# Mutating a minibinder against a bacterial putative endonuclease

The target is a putative endonuclease from bacteria, and the sequence used here may represent a single domain of it. Its binding site runs along the helical stretch at the C-terminus and extends onto neighbouring strands and a nearby helix. The binder is a helical minibinder of 73 residues.

Target sequence: MDSLSADRTRVSRVWYIYILRCRDNSLYTGITTDPARRLAEHNSGTRGARYTRSRRPANLVYIEQTSSRSNASRREAAIKKMTAPAKQKLIESFSTSCHEMIHRLIETV

Starting binder sequence: PSAREREEARLFKKYAKVGEKMIAELRAMGIGPAVIQAKLDEFYAYLEKQPGVTPANIAEIRRLHAAELAKNQ

Predicted complex (target, then binder):
Amino acid sequence: MDSLSADRTRVSRVWYIYILRCRDNSLYTGITTDPARRLAEHNSGTRGARYTRSRRPANLVYIEQTSSRSNASRREAAIKKMTAPAKQKLIESFSTSCHEMIHRLIETV
Amino acid sequence: PSAREREEARLFKKYAKVGEKMIAELRAMGIGPAVIQAKLDEFYAYLEKQPGVTPANIAEIRRLHAAELAKNQ
Repeated sequence: MDSLSADRTRVSRVWYIYILRCRDNSLYTGITTDPARRLAEHNSGTRGARYTRSRRPANLVYIEQTSSRSNASRREAAIKKMTAPAKQKLIESFSTSCHEMIHRLIETV
Repeated sequence: PSAREREEARLFKKYAKVGEKMIAELRAMGIGPAVIQAKLDEFYAYLEKQPGVTPANIAEIRRLHAAELAKNQ
């Protein structure tokens, strides 16, 4: 029997876990509530990470969302522990999935 | 209308619909508006290279998709 009062959570903020590919082909993993602002900071502002500022441009190559900072932090840590080939497979599966969807829609609409 | 004008209208309707469906499918995957916008921008770059797609029509398509993204936020 579930609690009846749990539906009134005040934590509704969407969190994102993302991977950037930098100019030197290295990968950067982070979390944010505002990917558009954060990507701009990585590429043109003074508030980006030191790692990415020295390696601009950095392009978004993977993103996923979750419902809490706690989940985002756990996922970020898990991705950071991945080997480079494992991260590349994750990136390739996301890129392939999005590209296939776009081409399917062009062909069927 | 000329044959050229009819084809441009057809492609406008087609590509406006493609972007609308991209938004819907990415939302169904749990992807938020910032990433959806990034994918739409890739799509618009593809459109710039397609015959029969005018810059004015791409601008209008962008406006339609911005309005669609705003509906749920």

All structures here are models, and each verdict on binding is a prediction drawn from the modelled interface, not a measurement.

In the starting model, binder helix 1 lies along the target from Met101 to Val109. The following loop reaches target Gln65, and helix 2 meets target residues including Ile63, Phe94, Cys98 and Ile106. Each trial mutates the baseline, meaning the best design so far, and is compared with it.

## Helix 1 and the loop that follows it

Trial 1 makes K17L in helix 1, where binder Lys17 rests against the target's last residue, Val109. The K17L variant should bind the target about as well as the baseline, according to the prediction. Leu17 touches the same valine, which suggests that the hydrocarbon stem of lysine already supplies what this contact needs. The starting design remains the baseline.

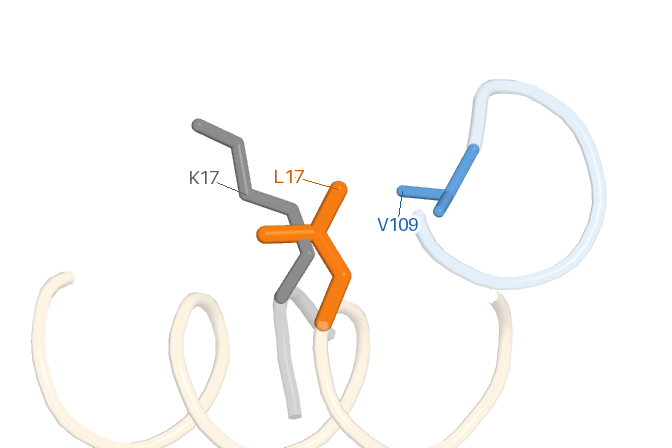
K17L beside target Val109, with the old side chain in gray, the new one in orange and the target in blue. Only one of the repeated predictions is pictured each time, with dashes for its possible hydrogen bonds; a bond that most other predictions lack is treated as absent in the text.

Trial 2 makes G32I in the loop, where binder Gly32 only grazes target Tyr16 and Gln65. In this variant, the interaction with the target is predicted to be preserved. Ile32 reaches target Pro35 and Leu60, but any benefit from these nonpolar contacts may be offset by losing glycine's backbone freedom. The mutation is not kept.

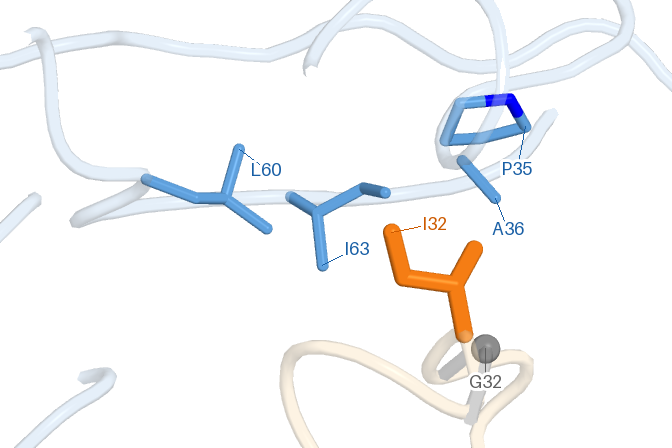
G32I with target Pro35, Ala36, Leu60 and Ile63, the old binder superimposed on the new pose.

Trial 3 combines K14W+M22W in helix 1. Binder Lys14 hydrogen-bonds to the backbone of target Ile106 and lies against that residue and Val109, while binder Met22 sits on target Ile102 and Leu105. Predicted binding under K14W+M22W is impaired. The variant has no reliable modelled pose, so its contacts are unknown. The bulky indole rings may not fit, but neither mutation can be singled out, and both are dropped.

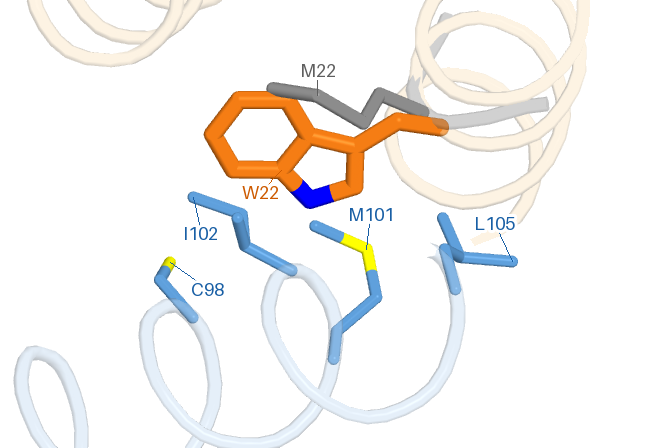
M22W overlaid on the earlier design's pose, with target Cys98, Met101, Ile102 and Leu105.

Trial 4 makes M22K alone, replacing the binder methionine that covers target Ile102 and Leu105. For the complex, M22K is predicted to be an affinity-reducing change. The model cannot place this binder with confidence. A likely reason is that lysine, though similar to methionine in length and flexibility, brings a charge into a hydrophobic patch where shedding water is costly. Met22 stays.

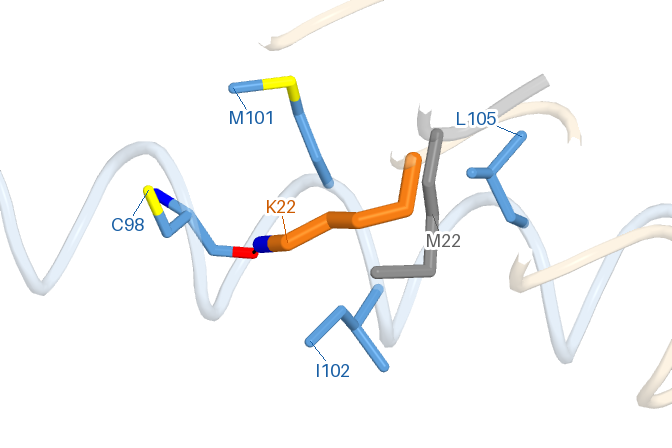
M22K among target Cys98, Met101, Ile102 and Leu105.

Trial 5 makes E25F. Binder Glu25 forms a salt bridge with target Arg104 and leans on target Met101 and Leu105. Binding-wise, the E25F variant is predicted to be impaired. Its position on the target is uncertain. Phenylalanine might seem to suit the nonpolar neighbours, but it cannot replace the charge pairing, which may explain the loss. The baseline is unchanged.

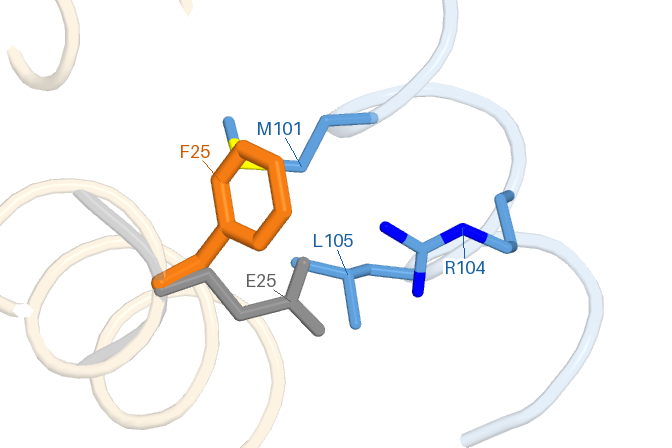
E25F placed on the earlier design's pose, near target Met101, Arg104 and Leu105.

Trial 6 makes K14Y, exchanging the binder lysine that touches target Val109 and hydrogen-bonds to the backbone of target Ile106. The K14Y variant is expected to bind less tightly than the baseline. No dependable pose emerges. Backbone carbonyls at the end of a helix are good partners for a flexible, positively charged donor, and a rigid, neutral tyrosine probably serves them less well. Lys14 is retained.

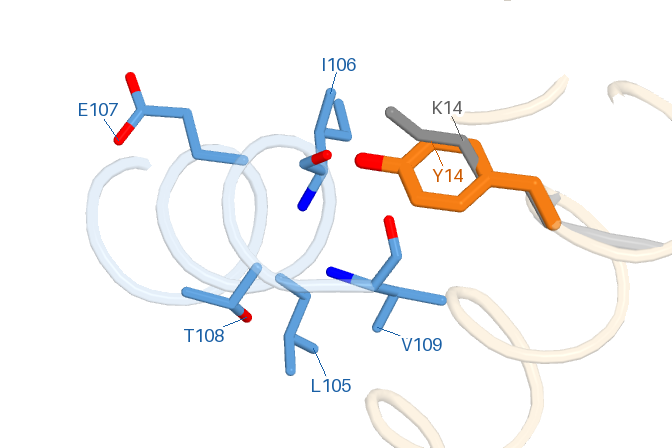
K14Y superimposed on the earlier design's pose, with target Leu105, Ile106, Glu107, Thr108 and Val109.

Trial 7 makes E25L, putting an aliphatic side chain where binder Glu25 meets target Met101, Arg104 and Leu105. In the E25L variant, the computed interaction is weakened, and the binder's placement is unresolved. Since leucine and phenylalanine both fall short, the missing salt bridge is a more plausible cause than aromatic bulk. The binder keeps its glutamate.

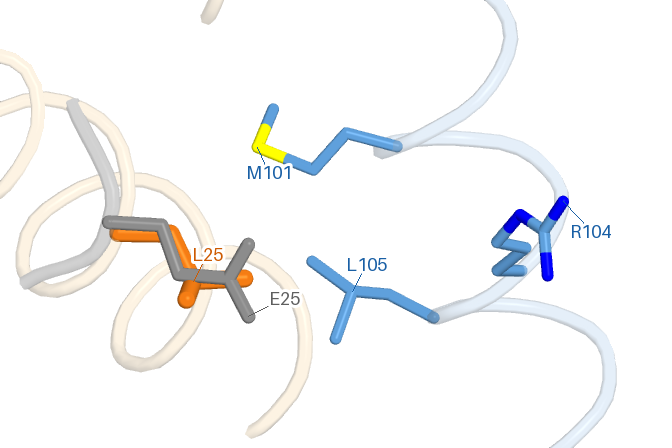
E25L facing target Met101, Arg104 and Leu105.

Trial 8 makes K14L at the binder position that meets target Ile106 and Val109. Binding under K14L is predicted to be impaired. The model is too uncertain to show new contacts, but a leucine side chain cannot donate a hydrogen bond. Together with the tyrosine result, this suggests that lysine's charged tip matters beyond its packing. The mutation is discarded.

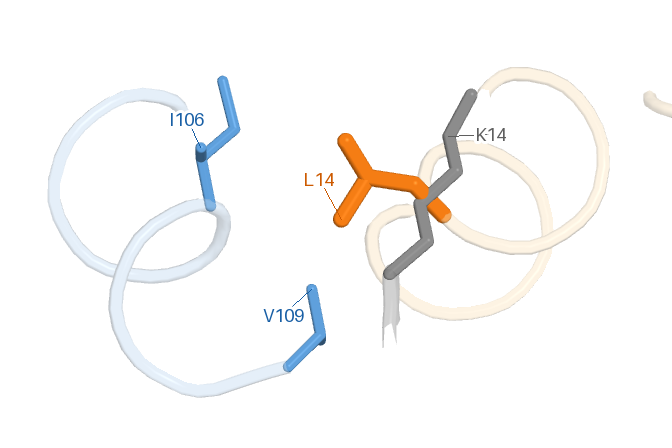
K14L next to target Ile106 and Val109.

## Where helices 1 and 2 flank the target's C-terminus

Trial 9 combines V18M+F43V. Binder Val18, in helix 1, nestles against target Leu105, Ile106 and Val109, and binder Phe43, in helix 2, touches target Ile106. For the binder on its target, the pair is computed to reduce affinity. There is no trustworthy pose to inspect. Methionine could crowd a snug site, or valine could leave a gap where the ring was; the trial does not separate these possibilities. Neither mutation is kept.

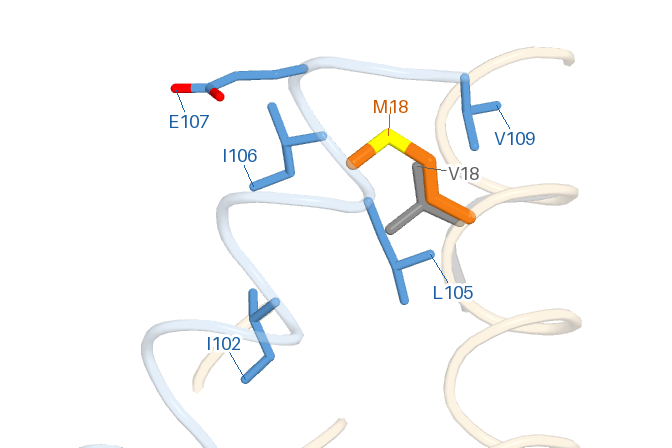
V18M overlaid on the earlier design's pose, with target Ile102, Leu105, Ile106, Glu107 and Val109.

Trial 10 makes K21Q, where binder Lys21 lies across target Leu105 and Val109. Binding-wise, the variant is essentially unchanged in the prediction. Gln21 holds on to the leucine but not the valine, and binder Phe43 picks up target Ile102. A positive charge therefore seems dispensable at position 21. The baseline stands.

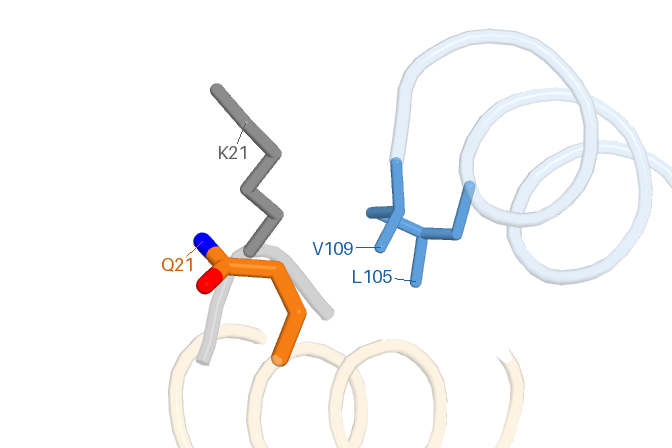
K21Q alongside target Leu105 and Val109.

Trial 11 combines K21I+F43V, altering the binder lysine on target Leu105 and Val109 and the binder phenylalanine on target Ile106. This variant is expected to bind less tightly than the baseline, and the model finds no convincing placement for it. Both variants carrying F43V lose ground, which casts suspicion on the small valine, but F43V is not tested alone and its partners could be responsible. The pair is dropped.

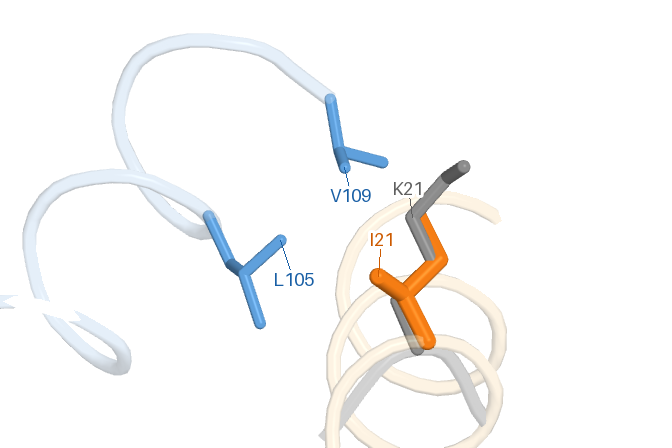
K21I set onto the earlier design's pose, beside target Leu105 and Val109.

## Helix 2 around target Phe94 and Cys98

Trial 12 makes K39H, where binder Lys39 lies against target Phe94 and Cys98. In the K39H variant, the predicted interaction is greatly strengthened. His39 keeps the same partners, while binder Ala34 and Val35 gain target Tyr16, and binder Ala38 gains target Phe94. Binder Phe43 loses its contact with target Ile106. A compact, mostly neutral ring probably suits this nonpolar surface better than a charged lysine and lets the start of helix 2 settle closer. K39H enters the baseline.

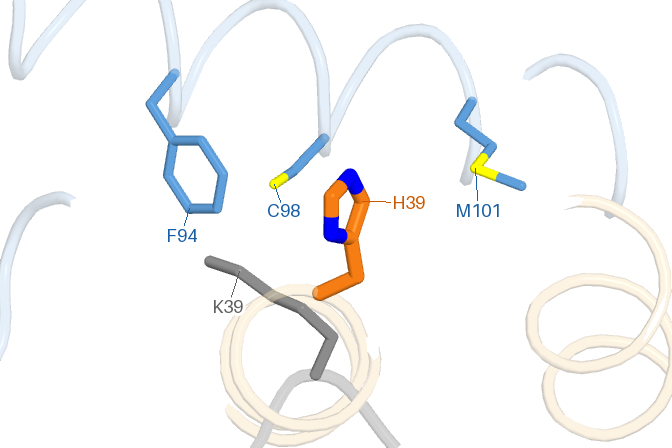
K39H with target Phe94, Cys98 and Met101.

Trial 13 combines H39F+E42H. Binder His39 touches target Phe94 and Cys98, while binder Glu42 touches target Cys98 and hydrogen-bonds to target His99. Predicted binding under H39F+E42H is improved. Phe39 adds target Met101 to its contacts, and His42 spreads over target Phe94, Ser95 and Cys98 without the former hydrogen bond. Binder Lys14 slips off target Val109 in this model. Broader coverage by the rings plausibly outweighs these losses, although the gain cannot be assigned to either mutation. Both are carried forward.

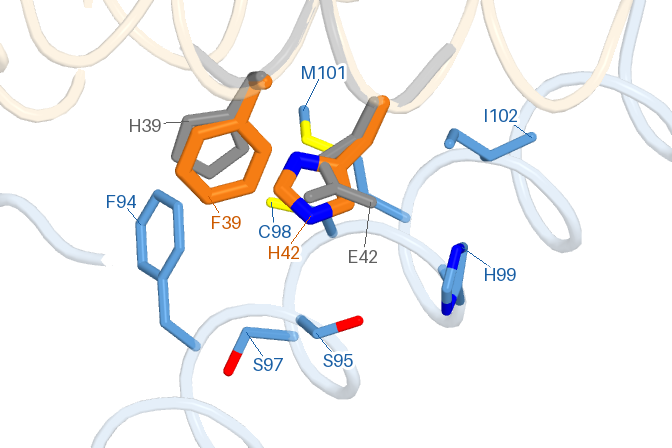
H39F+E42H against target Phe94, Ser95, Ser97, Cys98, His99, Met101 and Ile102.

Trial 14 makes A38Q, where binder Ala38 sits against target Phe94. For the complex, A38Q is modelled as an affinity-reducing change. Gln38 reaches target Leu60 and Ile63 as well as Phe94, but all are hydrophobic. Burying a polar amide among them probably costs more than the added packing returns. Ala38 stays.

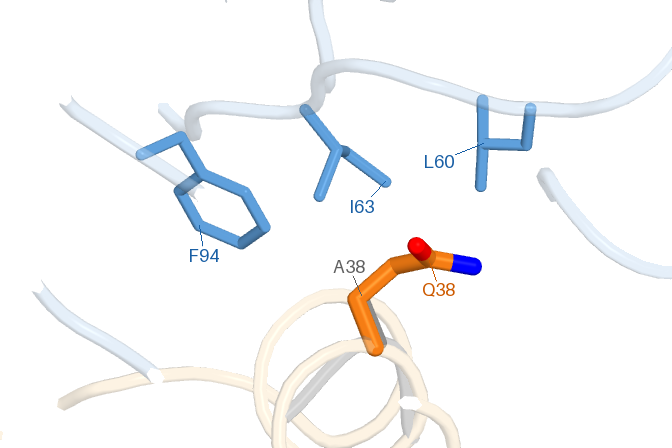
A38Q near target Leu60, Ile63 and Phe94.

## The loop by target Gln65, with helices 1 and 3

Trial 15 combines I31K+R63K. Binder Ile31, in the loop, only brushes target Gln65, and binder Arg63, in helix 3, has no persistent contact with the target. Binding-wise, the variant is predicted to be improved. Lys31 and Lys63 are no more engaged than the residues they replace. Elsewhere, binder Val35 gains target Gln65 and binder Phe39 gains target Ser97, while binder Glu25 loses target Met101. The mutated residues' own contacts do not explain the result, though a small shift in seating is possible. Both mutations join the baseline.

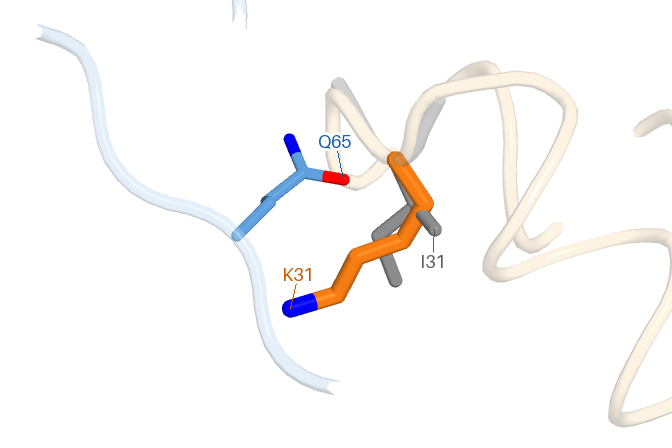
I31K near target Gln65.

Trial 16 combines M22K+K31Q. Binder Met22 now covers target Met101, Ile102 and Leu105, and binder Lys31 has only glancing contact with target Gln65. The variant is expected to bind far less tightly than the baseline. Gln31 remains peripheral, and Lys22 loses target Ile102, which binder Phe39 now touches. Binder Lys14 gives up its hydrogen bond and packing with target Ile106, and binder Lys17 leaves target Val109. Because M22K alone is also unfavorable, a charge that loosens helix 1 is the likely cause, though K31Q may contribute. Neither is kept.

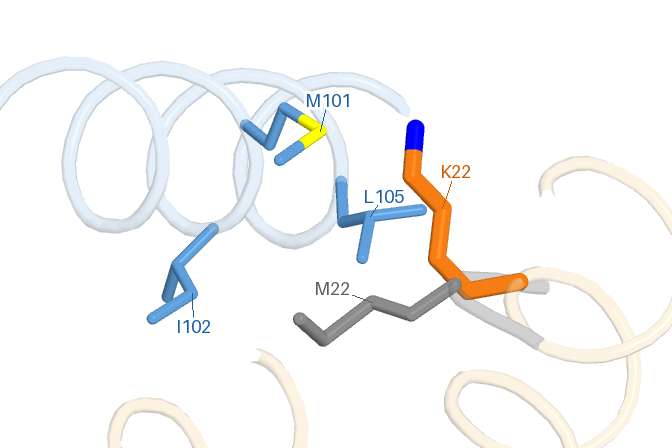
M22K beside target Met101, Ile102 and Leu105.

## Helix 2 along target Ile102 and the strands

Trial 17 makes Y46H, where binder Tyr46 spans target Ile102, His103 and Ile106. In the Y46H variant, the modelled interaction is preserved. His46 retains only target Ile102, but binder Phe43 regains target Ile106, perhaps compensating for the smaller ring. The baseline keeps Tyr46.

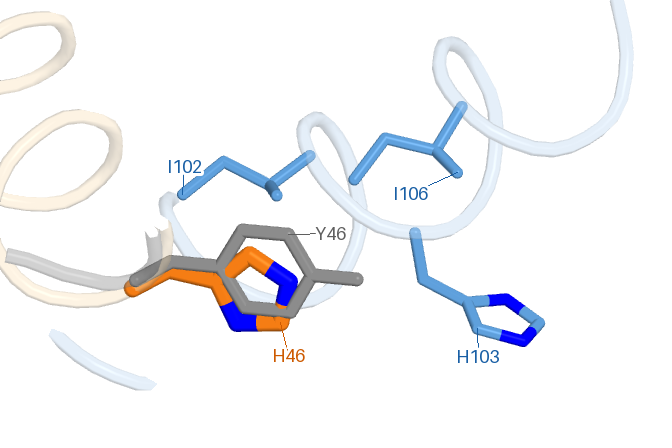
Y46H with target Ile102, His103 and Ile106.

Trial 18 makes F43Y, adding a hydroxyl to the binder ring that now rests on target Ile102. Binding under F43Y is predicted to be preserved. Tyr43 meets the same isoleucine, suggesting that the ring does the packing and the hydroxyl makes little difference. The mutation is not adopted.

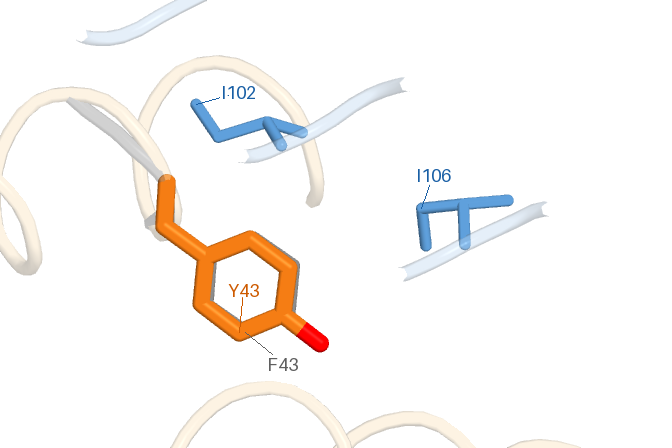
F43Y next to target Ile102 and Ile106.

Trial 19 combines A38M+F43I, at binder positions that touch target Phe94 and Ile102, respectively. For the complex, the pair is computed to be affinity-neutral. Met38 extends across target Leu60, Val61, Tyr62, Ile63 and Phe94, and Ile43 keeps target Ile102. Binder Glu25 regains target Met101, but binder Lys21, Phe39 and Tyr46 lose target Leu105, Ser97 and Ile102, respectively. Gains and losses may cancel. Methionine could suit the nonpolar strands better than glutamine does, although the accompanying mutation clouds that comparison. The baseline is unchanged.

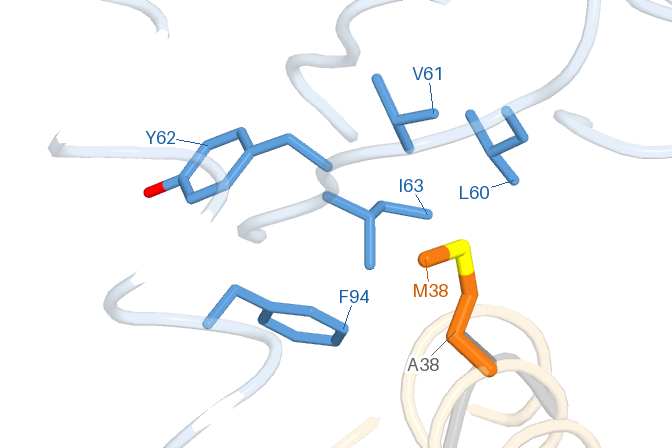
A38M against target Leu60, Val61, Tyr62, Ile63 and Phe94.

## The whole interface

The best design is the baseline set in trial 15, which carries I31K+K39F+E42H+R63K relative to the start. Its predicted binding is far better than that of the starting design, and its interface is modelled with confidence.

Final binder sequence: PSAREREEARLFKKYAKVGEKMIAELRAMGKGPAVIQAFLDHFYAYLEKQPGVTPANIAEIRKLHAAELAKNQ

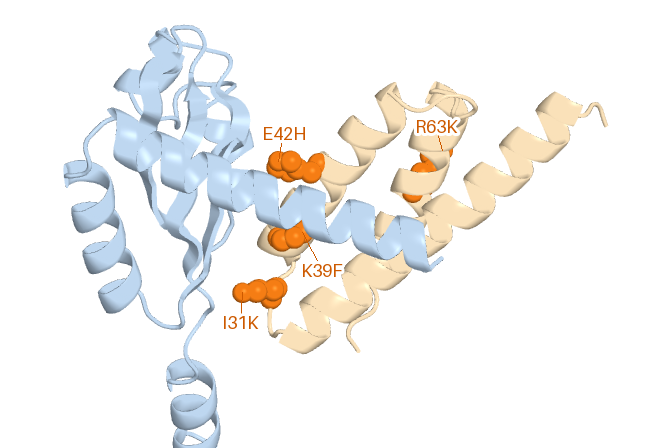
The final complex, with the target in pale blue, the binder in pale orange and the side chains that differ from the start as orange spheres.

Against this target, the predictions favor rings on binder helix 2 facing target Phe94 and Cys98. The clearest single gain comes from replacing lysine with histidine at binder position 39, and Phe39 together with His42 does better still. Nearby, the binder's small Ala34, Val35 and Ala38 fit against the surface formed by target Tyr16, Pro35, Ile63 and Phe94, while the backbones of binder Gly30 and Gly32 hydrogen-bond to target Gln65.

On helix 1, the predictions favor a nonpolar centre with a charged anchor on either side. Binder Val18, Met22 and Leu26 cover the target's hydrophobic face from Met101 to Val109. Binder Lys14 donates a hydrogen bond to the backbone of target Ile106, and binder Glu25 pairs with target Arg104.

Binder positions 17, 21, 32 and 46 tolerate the single substitutions tried, without predicted gain. Position 43 accepts tyrosine, and isoleucine alongside Met38, but valine is suspect. The changes to avoid in the binder are a charge at 22, a polar amide at 38, and aliphatic or aromatic replacements for Lys14 or Glu25. Touching more of the target is not enough by itself: the predictions favor side chains whose chemistry matches the surface they cover.